# Editing an antibody Fv against a TrmB N-terminal domain protein

This site posed a problem of mixed charge. On the target, a transcription regulator TrmB N-terminal domain-containing protein, acidic and basic side chains lay among hydroxyl-bearing and nonpolar ones across helices, strands and loops. A binder had to cover that surface while making up for the water it displaced from charged groups.

Target sequence: MSDKMLETETASATAPSLPRELQSPRAKLVYLYLTTNGDATVSEMGESLGMKKLSLYSILKTLRSEGLVDCDGDCYVPN

Starting Fv: VH: QVQLQQPGAELVKPGASVRLSCKASGYTSTIRDMYWVRQRPGQGLQSIGGITSSSRRINFNERFKTKATLTVDKSSSIAYLQLNSLTSEDSAVYYCTREVPDKGGHYTTYWGQGTLVTVSA VL: DIQMTQTTSSLSASLGDRVTISCRASQDIDDGLNWYQQKPDGTVKLLIYYTNNLQSGVSSRFSGSGSGTDYSLTIKNLEQEDIATYFCQQDDSYPWTFGGGTKLEIK

Backbone model:
């Protein structure tokens, strides 16, 4: 029957969507970059987003503590 | 522990090319980014640039855009630096290095032991 | 490119001394300054990242300080194993650039 497939579920696996708990514009940008590109290193994010490594490592630590990203070798990946 | 293995030395003639290898092994051997740095005799360290596993250059020093070509073979975890049109000014130790995130929200760097390239007629 | 200057190319000191190695950037690098140690056998390791953060596994005899364009590395209680060349490096702007190095010898 009519299946609200979408109901709910979200297309977030295929289209980026920002979790509500992200408050910082820079954190939103980093998360969006990772979900759009699938994975990245800190150097890739720094070069692409114009962000300094110290800021990125701080943001990524927060995203990781919230379960939104993981670390896979030298890359960060979205959960 | 991550280890980066490089050949100890290469002897090459002027005008030739050489391809230097850097093999990652150990704790996290999958290469995503690899960076190259050279040190001419008696001189400091000079960045060449980096390469991603999708073969995109990052942090590249434009002084080397015709001298150096970076490639990576992620299935074998080997990165390559090809040096073209060698002259005696290219005689140097060439290091590979990579940056790995740590749990504390910072990072560690790992360096190979370097390959000594000697360009001699 | 940002030029990094270490005006002292060679420094001689005694065991147990405190030494300070200076590094100046050609523009403000906003604390994006790292210190590397290169041993005589060529091995390189990171000592200090982002001005004053000690890398894991590095002796607390090493410390870093500075801001803006002026930075320094301090080694206290100098030991034989500290014989090395010390490089500053900025990662605030691409390409990353290194200072010319300061060779430390123990007399």
């Amino acid at each position: 029957m009519s299946d609200k497939m979408l109901e709910t579920e979200t297309a977030s696996a295929t289209a980026p969507s920002l979790p509500r708990e992200l408050q910082s514009p820079r954190a939103k940008l980093v998360y969006l970059y990772l979900t759009t590109n699938g994975d990245a290193t800190v150097s890739e994010m720094g070069e692409s987003l114009g962000m300094k490594k110290l800021s990125l490592y701080s943001i990524l630590k927060t995203l990781r503590s919230e379960g939104l990203v993981d670390c896979d070798g030298d890359c960060y990946v979205p959960n | 522990q991550v280890q980066l293995q490089q050949p100890g030395a290469e002897l090459v003639k002027p005008g030739a090319s050489v391809r230097l290898s850097c093999k990652a092994s150990g704790y996290t051997s999958t290469i995503r980014d690899m960076y190259w740095v050279r040190q001419r005799p008696g001189q400091g360290l000079q960045s060449i640039g980096g390469i991603t596993s999708s073969s995109r250059r990052i942090n590249f020093n434009e002084r080397f855009k015709t001298k150096a070509t970076l490639t990576v073979d992620k299935s074998s975890s080997i990165a390559y630096l090809q040096l073209n049109s060698l002259t005696s000014e290219d005689s140097a130790v060439y290091y590979c290095t990579r940056e790995v995130p740590d749990k504390g929200g910072h990072y560690t760097t790992y360096w190979g032991q370097g390959t000594l390239v000697t360009v001699s007629a | 490119d940002i030029q990094m200057t270490q005006t002292t190319s060679s420094l001689s000191a005694s065991l147990g001394d405190r030494v300070t190695i200076s590094c100046r950037a050609s523009q403000d690098i906003d604390d994006g300054l790292n210190w590397y140690q290169q041993k005589p056998d060529g091995t390189v390791k990171l000592l200090i990242y982002y001005t004053n953060n000690l890398q894991s596994g590095v002796s607390s005899r090493f410390s870093g300080s500075g801001s803006g364009t002026d930075y320094s590395l301090t080694i206290k209680n100098l030991e034989q194993e500290d014989i090395a060349t010390y490089f500053c490096q900025q990662d605030d702007s691409y390409p990353w650039t290194f200072g010319g190095g300061t060779k430390l010898e123990i007399k």

All structures and binding effects here were predicted by computation, not observed in experiments. The prefixes H: and L: mark the binder's heavy and light chains, and unprefixed residues belong to the target. Numbering is sequential along each chain, not an antibody scheme. Each trial was made on, and compared with, the best design so far.

## Trial 1: L:p.Tyr50Trp + L:p.Trp96Arg

These light-chain edits left the ranking about level and were not kept. In CDR-L2, L:Tyr50 had rested against Lys53 and Leu54 and hydrogen-bonded to the Leu54 backbone. Tryptophan lost that bond but also reached Tyr57. In CDR-L3, arginine replaced a marginal contact with a positive charge near Lys53. Elsewhere, CDR-H3 gained contacts with Asp74 and Tyr76, while H:Glu99 lost its hydrogen bond to Tyr57. Gains and losses may have cancelled.

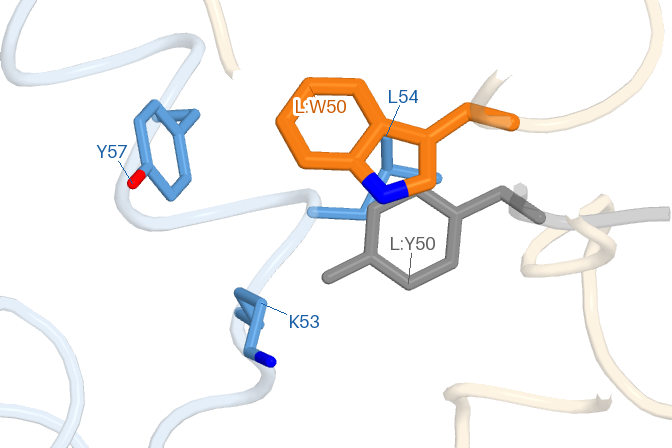
L:p.Tyr50Trp is shown with the old side chain gray, the new one orange, and target residues Lys53, Leu54 and Tyr57 blue. Here and below, any dashes link polar atoms that lie close in one sampled model; a bond that most other predictions lack is treated as absent in the text.

## Trial 2: H:p.Arg56Asn

Asparagine at this CDR-H2 position made no appreciable difference to the ranking and was dropped. The arginine's salt bridge to Glu47 disappeared, and the shorter, neutral side chain found no lasting partner. Either that bridge contributed little or new contacts elsewhere compensated, such as a hydrogen bond from L:Tyr94 to Lys53.

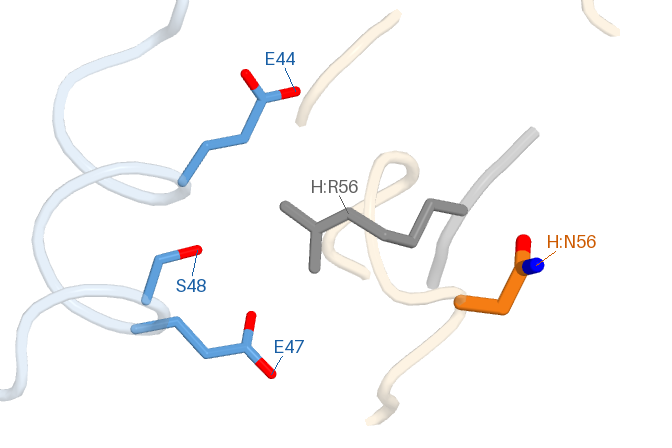
H:p.Arg56Asn is shown with Glu44, Glu47 and Ser48.

## Trial 3: H:p.Gly104Leu + H:p.Gly105Asp

With both CDR-H3 glycines replaced, the design ranked lower. They had only grazed the target near Lys61, and the variant could not be placed reliably. Glycine permits backbone shapes that other residues disfavor, so the loop may have needed that freedom at one or both positions.

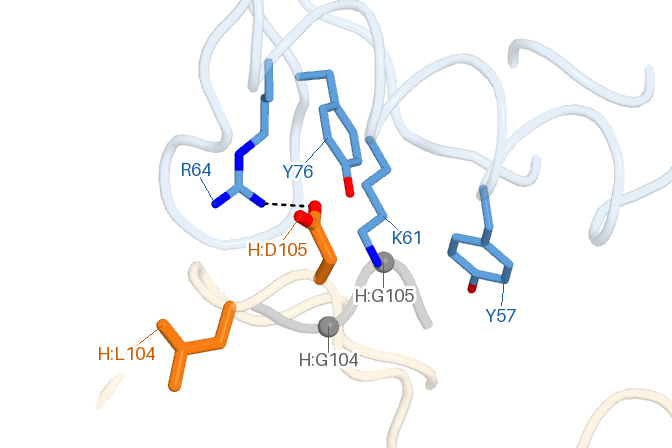
H:p.Gly104Leu + H:p.Gly105Asp is shown with Tyr57, Lys61, Arg64 and Tyr76.

## Trial 4: H:p.Asp33Lys + H:p.Tyr107Ile

This pair was predicted to destabilize the complex. H:Asp33 in CDR-H1 had hydrogen-bonded to Thr41 while lying near the like-charged Glu44, and H:Tyr107 in CDR-H3 had covered Lys53 and Tyr57. The variant's binding geometry was uncertain, and the charge reversal could not be judged apart from the loss of the ring.

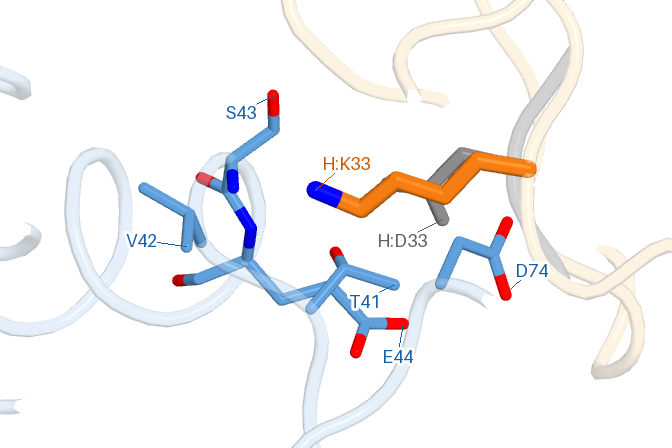
H:p.Asp33Lys, laid onto the earlier design's pose, is shown with Thr41, Ser43, Glu44 and Asp74.

## Trial 5: H:p.Gly105Trp

Tryptophan in place of this CDR-H3 glycine ranked lower. It packed against Lys61, which glycine had only skimmed, but the hydrogen bond from H:Glu99 to Tyr57 was lost. The bulky ring may have disturbed the loop more than its new contact repaid.

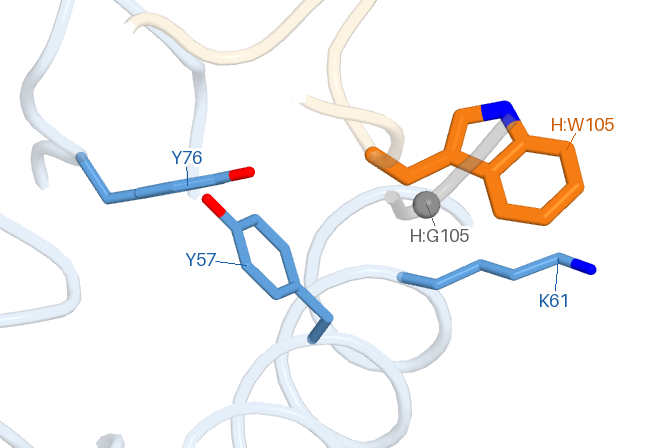
H:p.Gly105Trp is shown with Tyr57, Lys61 and Tyr76.

## Trial 6: H:p.Arg32Lys + H:p.Gly105Tyr

The prediction for these two edits was a less stable complex. H:Arg32 in CDR-H1 had formed salt bridges with Asp39 and Glu44 and lain against Thr41, Asp74 and Cys75. No dependable pose emerged for the variant. Lysine keeps the charge but lacks arginine's broad guanidinium group, which may have mattered, although replacing H:Gly105 could also explain the result.

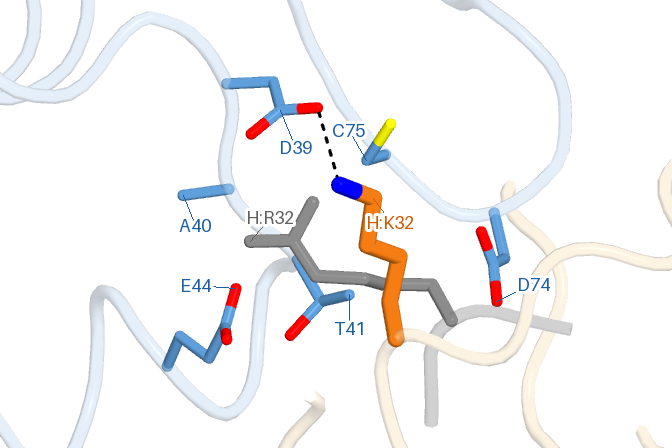
H:p.Arg32Lys is shown with Asp39, Thr41, Glu44, Asp74 and Cys75.

## Trial 7: L:p.Asp91Glu

Lengthening this CDR-L3 acid by one methylene lowered the ranking. Glutamate preserved the salt bridge to Lys53 but no longer packed against it, while L:Trp96 began to. These small shifts did not clearly explain the decline.

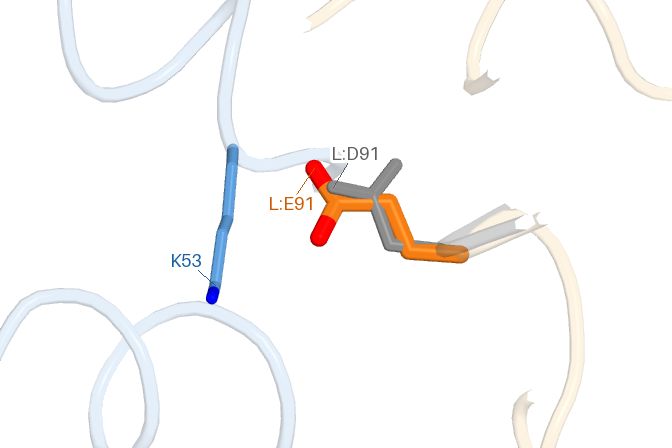
L:p.Asp91Glu is shown with Lys53.

## Trial 8: H:p.Asp33Ile

Isoleucine here was predicted to stabilize the complex and was carried forward. It stayed packed against Thr41, giving up aspartate's hydrogen bond to that residue and a backbone hydrogen bond with Asp74. It also removed a negative charge from beside Glu44. Relief of that repulsion, with no charged group left to strip of water, plausibly outweighed the lost bonds.

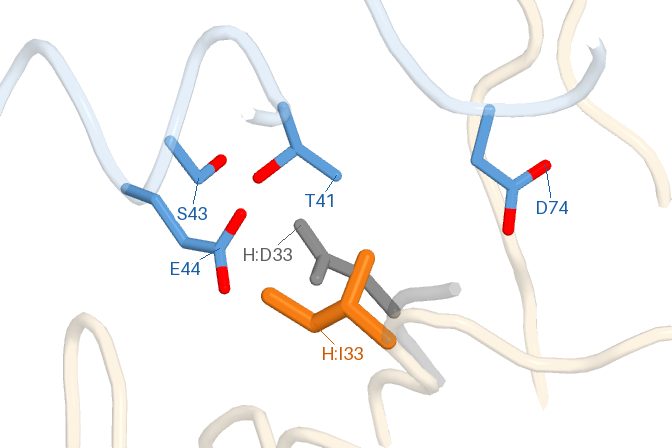
H:p.Asp33Ile is shown with Thr41, Ser43, Glu44 and Asp74.

## Trial 9: H:p.Arg57Thr + L:p.Tyr50Arg

This combination ranked far lower. H:Arg57 in CDR-H2 had scarcely reached Glu47, whereas L:Tyr50 had sat against Leu54 and Tyr57. The variant had no trustworthy placement. Trading an aromatic ring for a positive charge near Lys53 was a plausible cause, but this trial did not separate the edits.

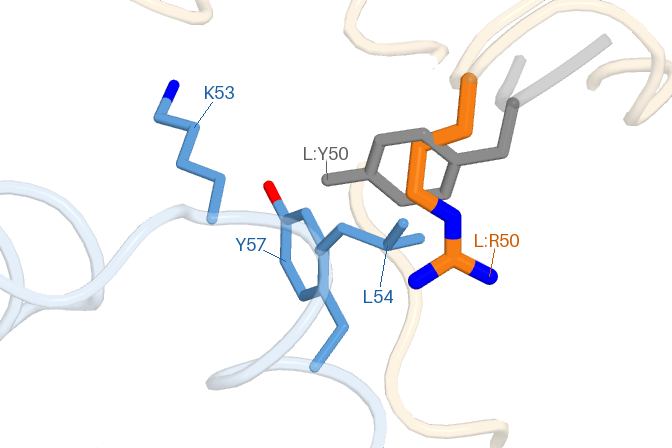
L:p.Tyr50Arg is shown with Lys53, Leu54 and Tyr57.

## Trial 10: H:p.Tyr107Leu

Leucine at this CDR-H3 position was predicted to destabilize the complex. Tyrosine had spanned Lys53 and Tyr57, but leucine reached only Tyr57. A new backbone hydrogen bond between H:Gly105 and Tyr76 apparently did not make up for the reduced coverage.

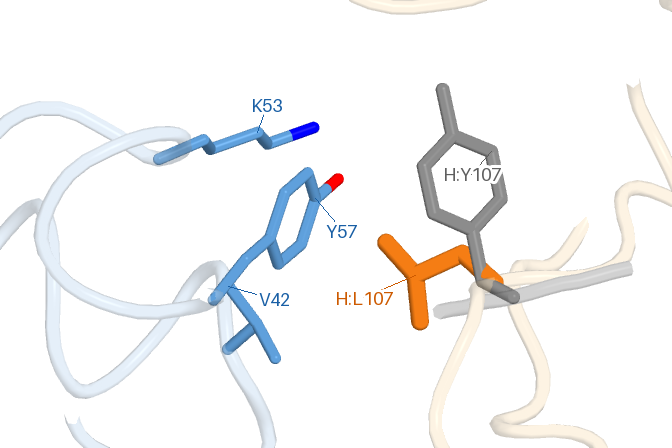
H:p.Tyr107Leu is shown with Val42, Lys53 and Tyr57.

## Trial 11: H:p.Arg56Tyr + L:p.Tyr50Ile

Together these edits ranked lower. H:Tyr56 only brushed Glu47, losing arginine's salt bridge to it and a hydrogen bond to Ser48. L:Ile50 still met Leu54 and Tyr57, though without a flat ring. Removing H:Arg56 had been tolerated earlier, so the lost bridge alone was a doubtful explanation.

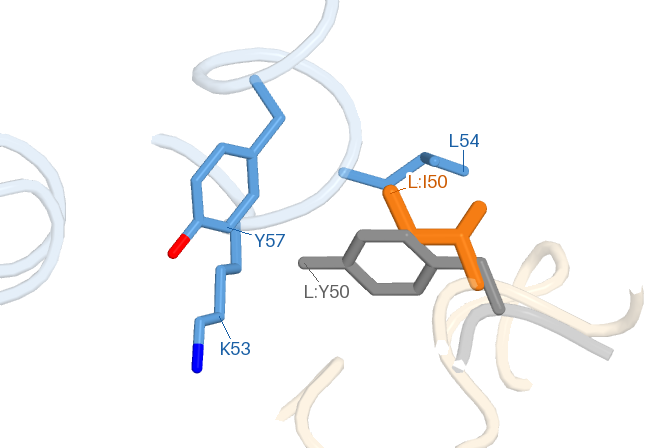
L:p.Tyr50Ile is shown with Lys53, Leu54 and Tyr57.

## Trial 12: H:p.Lys103Glu

Reversing this CDR-H3 charge left the ranking essentially unchanged, and lysine was retained. Both side chains made only glancing contact with Arg64, probably too little for the sign of the charge to matter. H:Ile58 also lost its packing against Glu47 without evident cost.

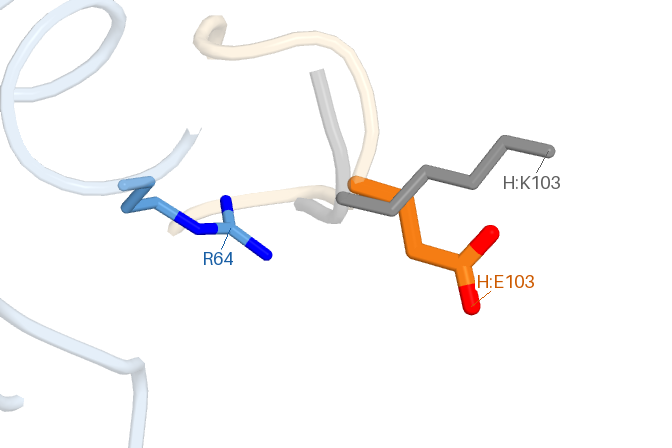
H:p.Lys103Glu is shown with Arg64.

## Trial 13: H:p.Tyr107Thr

The threonine variant ranked lower. Like leucine, it held on to Tyr57 and lost Lys53, this time while H:Glu99 gained a hydrogen bond to Ser43. That both a polar and a nonpolar replacement fell short suggested that the ring's size and shape mattered.

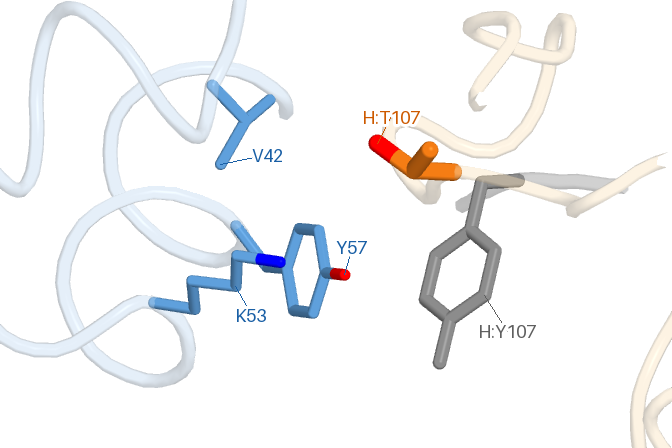
H:p.Tyr107Thr is shown with Val42, Lys53 and Tyr57.

## Trial 14: H:p.Arg32Asn + L:p.Asp91Trp

A large destabilization was predicted for this pair. It removed both the arginine bridging Asp39 and Glu44 and an aspartate paired with Lys53, and the variant's position on the target was unresolved. Losing charge complementarity at two patches at once may explain the size of the drop, though each edit's share was unknown.

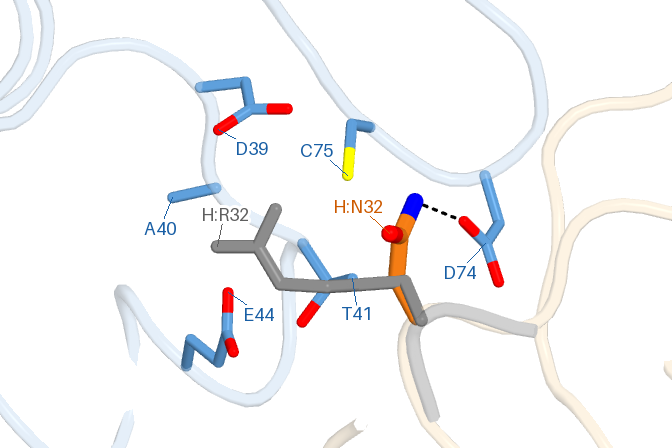
H:p.Arg32Asn is shown with Asp39, Thr41, Glu44, Asp74 and Cys75.

## Trial 15: H:p.His106Phe + L:p.Asp31His

This design ranked higher, and both edits were carried forward. H:His106 in CDR-H3 had hardly engaged the target, whereas phenylalanine lay against the helical residues Tyr57, Ser58 and Lys61. In CDR-L1, L:Asp31 had grazed Leu54, and histidine made no persistent contact. L:Trp96 also gained packing against Lys53. A nonpolar ring suits a tyrosine face and the hydrocarbon part of lysine, but its contribution was not isolated.

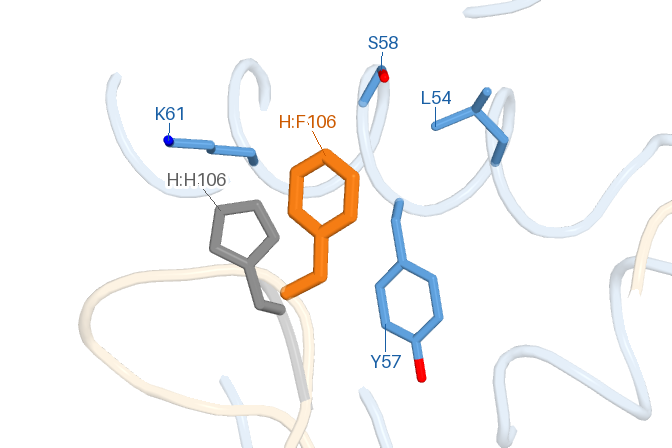
H:p.His106Phe is shown with Leu54, Tyr57, Ser58 and Lys61.

## Trial 16: L:p.Tyr50Arg

On its own, this arginine was predicted to destabilize the complex. Tyrosine had covered Lys53, Leu54 and Tyr57, of which arginine kept only Leu54, and H:Phe106 lost touch with Ser58. A flexible cation seemed a poor match for nonpolar surface next to a lysine.

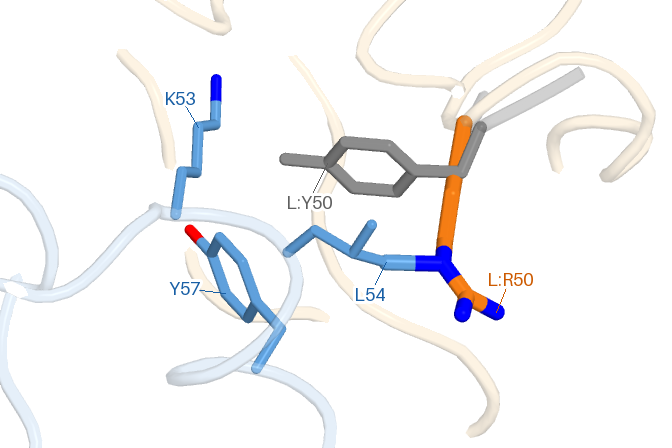
L:p.Tyr50Arg is shown with Lys53, Leu54 and Tyr57.

## Trial 17: L:p.Tyr94Ile + L:p.Trp96Asp

These CDR-L3 edits ranked higher and were both kept. L:Ile94 packed against Glu47, which tyrosine had only brushed. L:Asp96 had no stable partner, whereas tryptophan had leaned on Lys53. The salt bridges from H:Arg56 to Glu47 and from L:Asp91 to Lys53 also disappeared, as did the packing of L:Asp91. Added negative charge in the vicinity of Lys53 might have helped, but the contacts did not account for the gain.

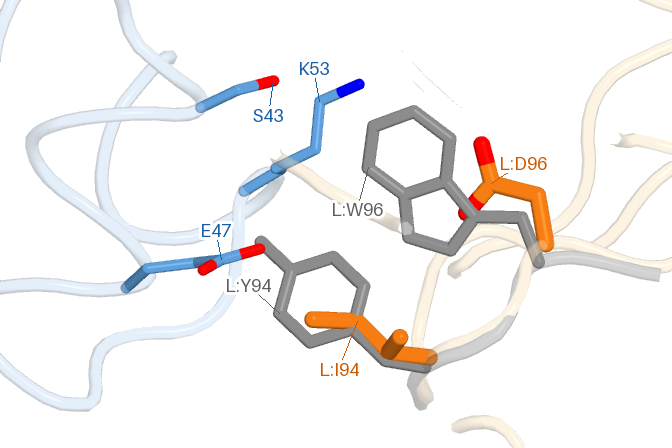
L:p.Tyr94Ile + L:p.Trp96Asp is shown with Ser43, Glu47 and Lys53.

## Trial 18: H:p.Ser55Arg + L:p.His31Gly

The ranking held about steady with these edits, and neither was adopted. Neither H:Ser55 nor its replacement in CDR-H2 engaged the target consistently, and L:Gly31, like the histidine, only skirted Leu54. Both positions appeared peripheral.

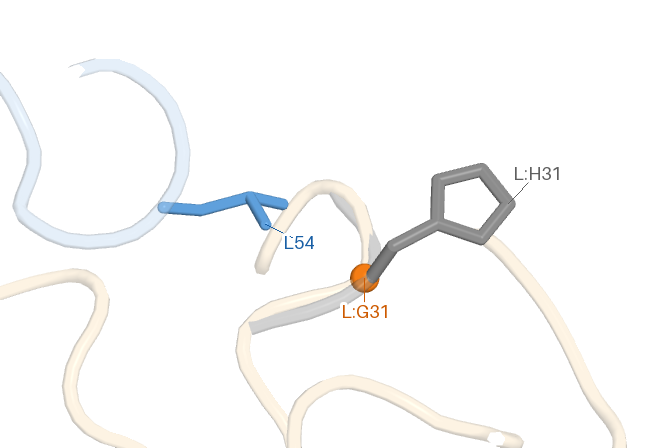
L:p.His31Gly is shown with Leu54.

## The final design

The best design overall came from trial 17 and ranked far higher than the start, with a confidently predicted interface. It carried H:p.Asp33Ile + H:p.His106Phe + L:p.Asp31His + L:p.Tyr94Ile + L:p.Trp96Asp.

Final Fv: VH: QVQLQQPGAELVKPGASVRLSCKASGYTSTIRIMYWVRQRPGQGLQSIGGITSSSRRINFNERFKTKATLTVDKSSSIAYLQLNSLTSEDSAVYYCTREVPDKGGFYTTYWGQGTLVTVSA VL: DIQMTQTTSSLSASLGDRVTISCRASQDIDHGLNWYQQKPDGTVKLLIYYTNNLQSGVSSRFSGSGSGTDYSLTIKNLEQEDIATYFCQQDDSIPDTFGGGTKLEIK

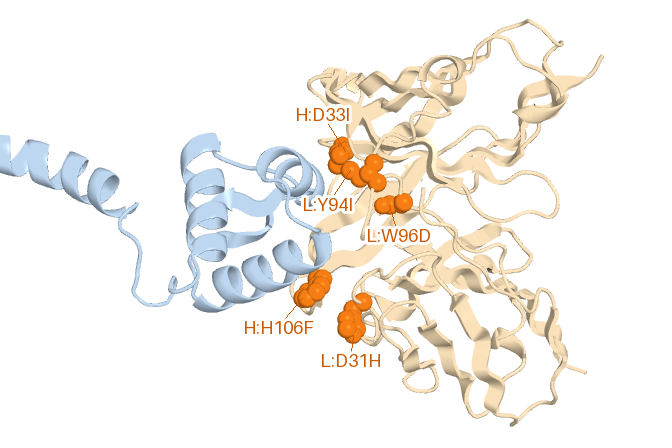
The whole final complex is shown with the target pale blue, the binder pale orange, and side chains that differ from the start as orange spheres.

## What the predictions favored

The predictions favored charges matched to each patch. On the acidic side, H:Arg32 paired with Asp39 and Glu44, and H:Arg98 with Asp74. On the basic side, H:Glu99 paired with Lys53, and L:Asp92 with Lys52. Of these, only H:Arg32 was edited, and never alone, so their importance was inferred mainly from the modelled contacts. Beside Thr41 and Glu44, nonpolar H:Ile33 was preferred to an acid, even at the price of hydrogen bonds.

Along the helix from Lys53 to Lys61, the favored side chains were aromatic: L:Tyr50, H:Tyr107 and, as part of a paired edit, H:Phe106. In CDR-L3, L:Ile94 and L:Asp96 were favored together, and L:Asp91 was preferred to glutamate.

The predictions argued against replacing H:Gly105 with a bulky residue, shrinking H:Tyr107, or putting arginine in place of L:Tyr50. Changing charge at the fringe, as at H:Lys103, offered no predicted benefit.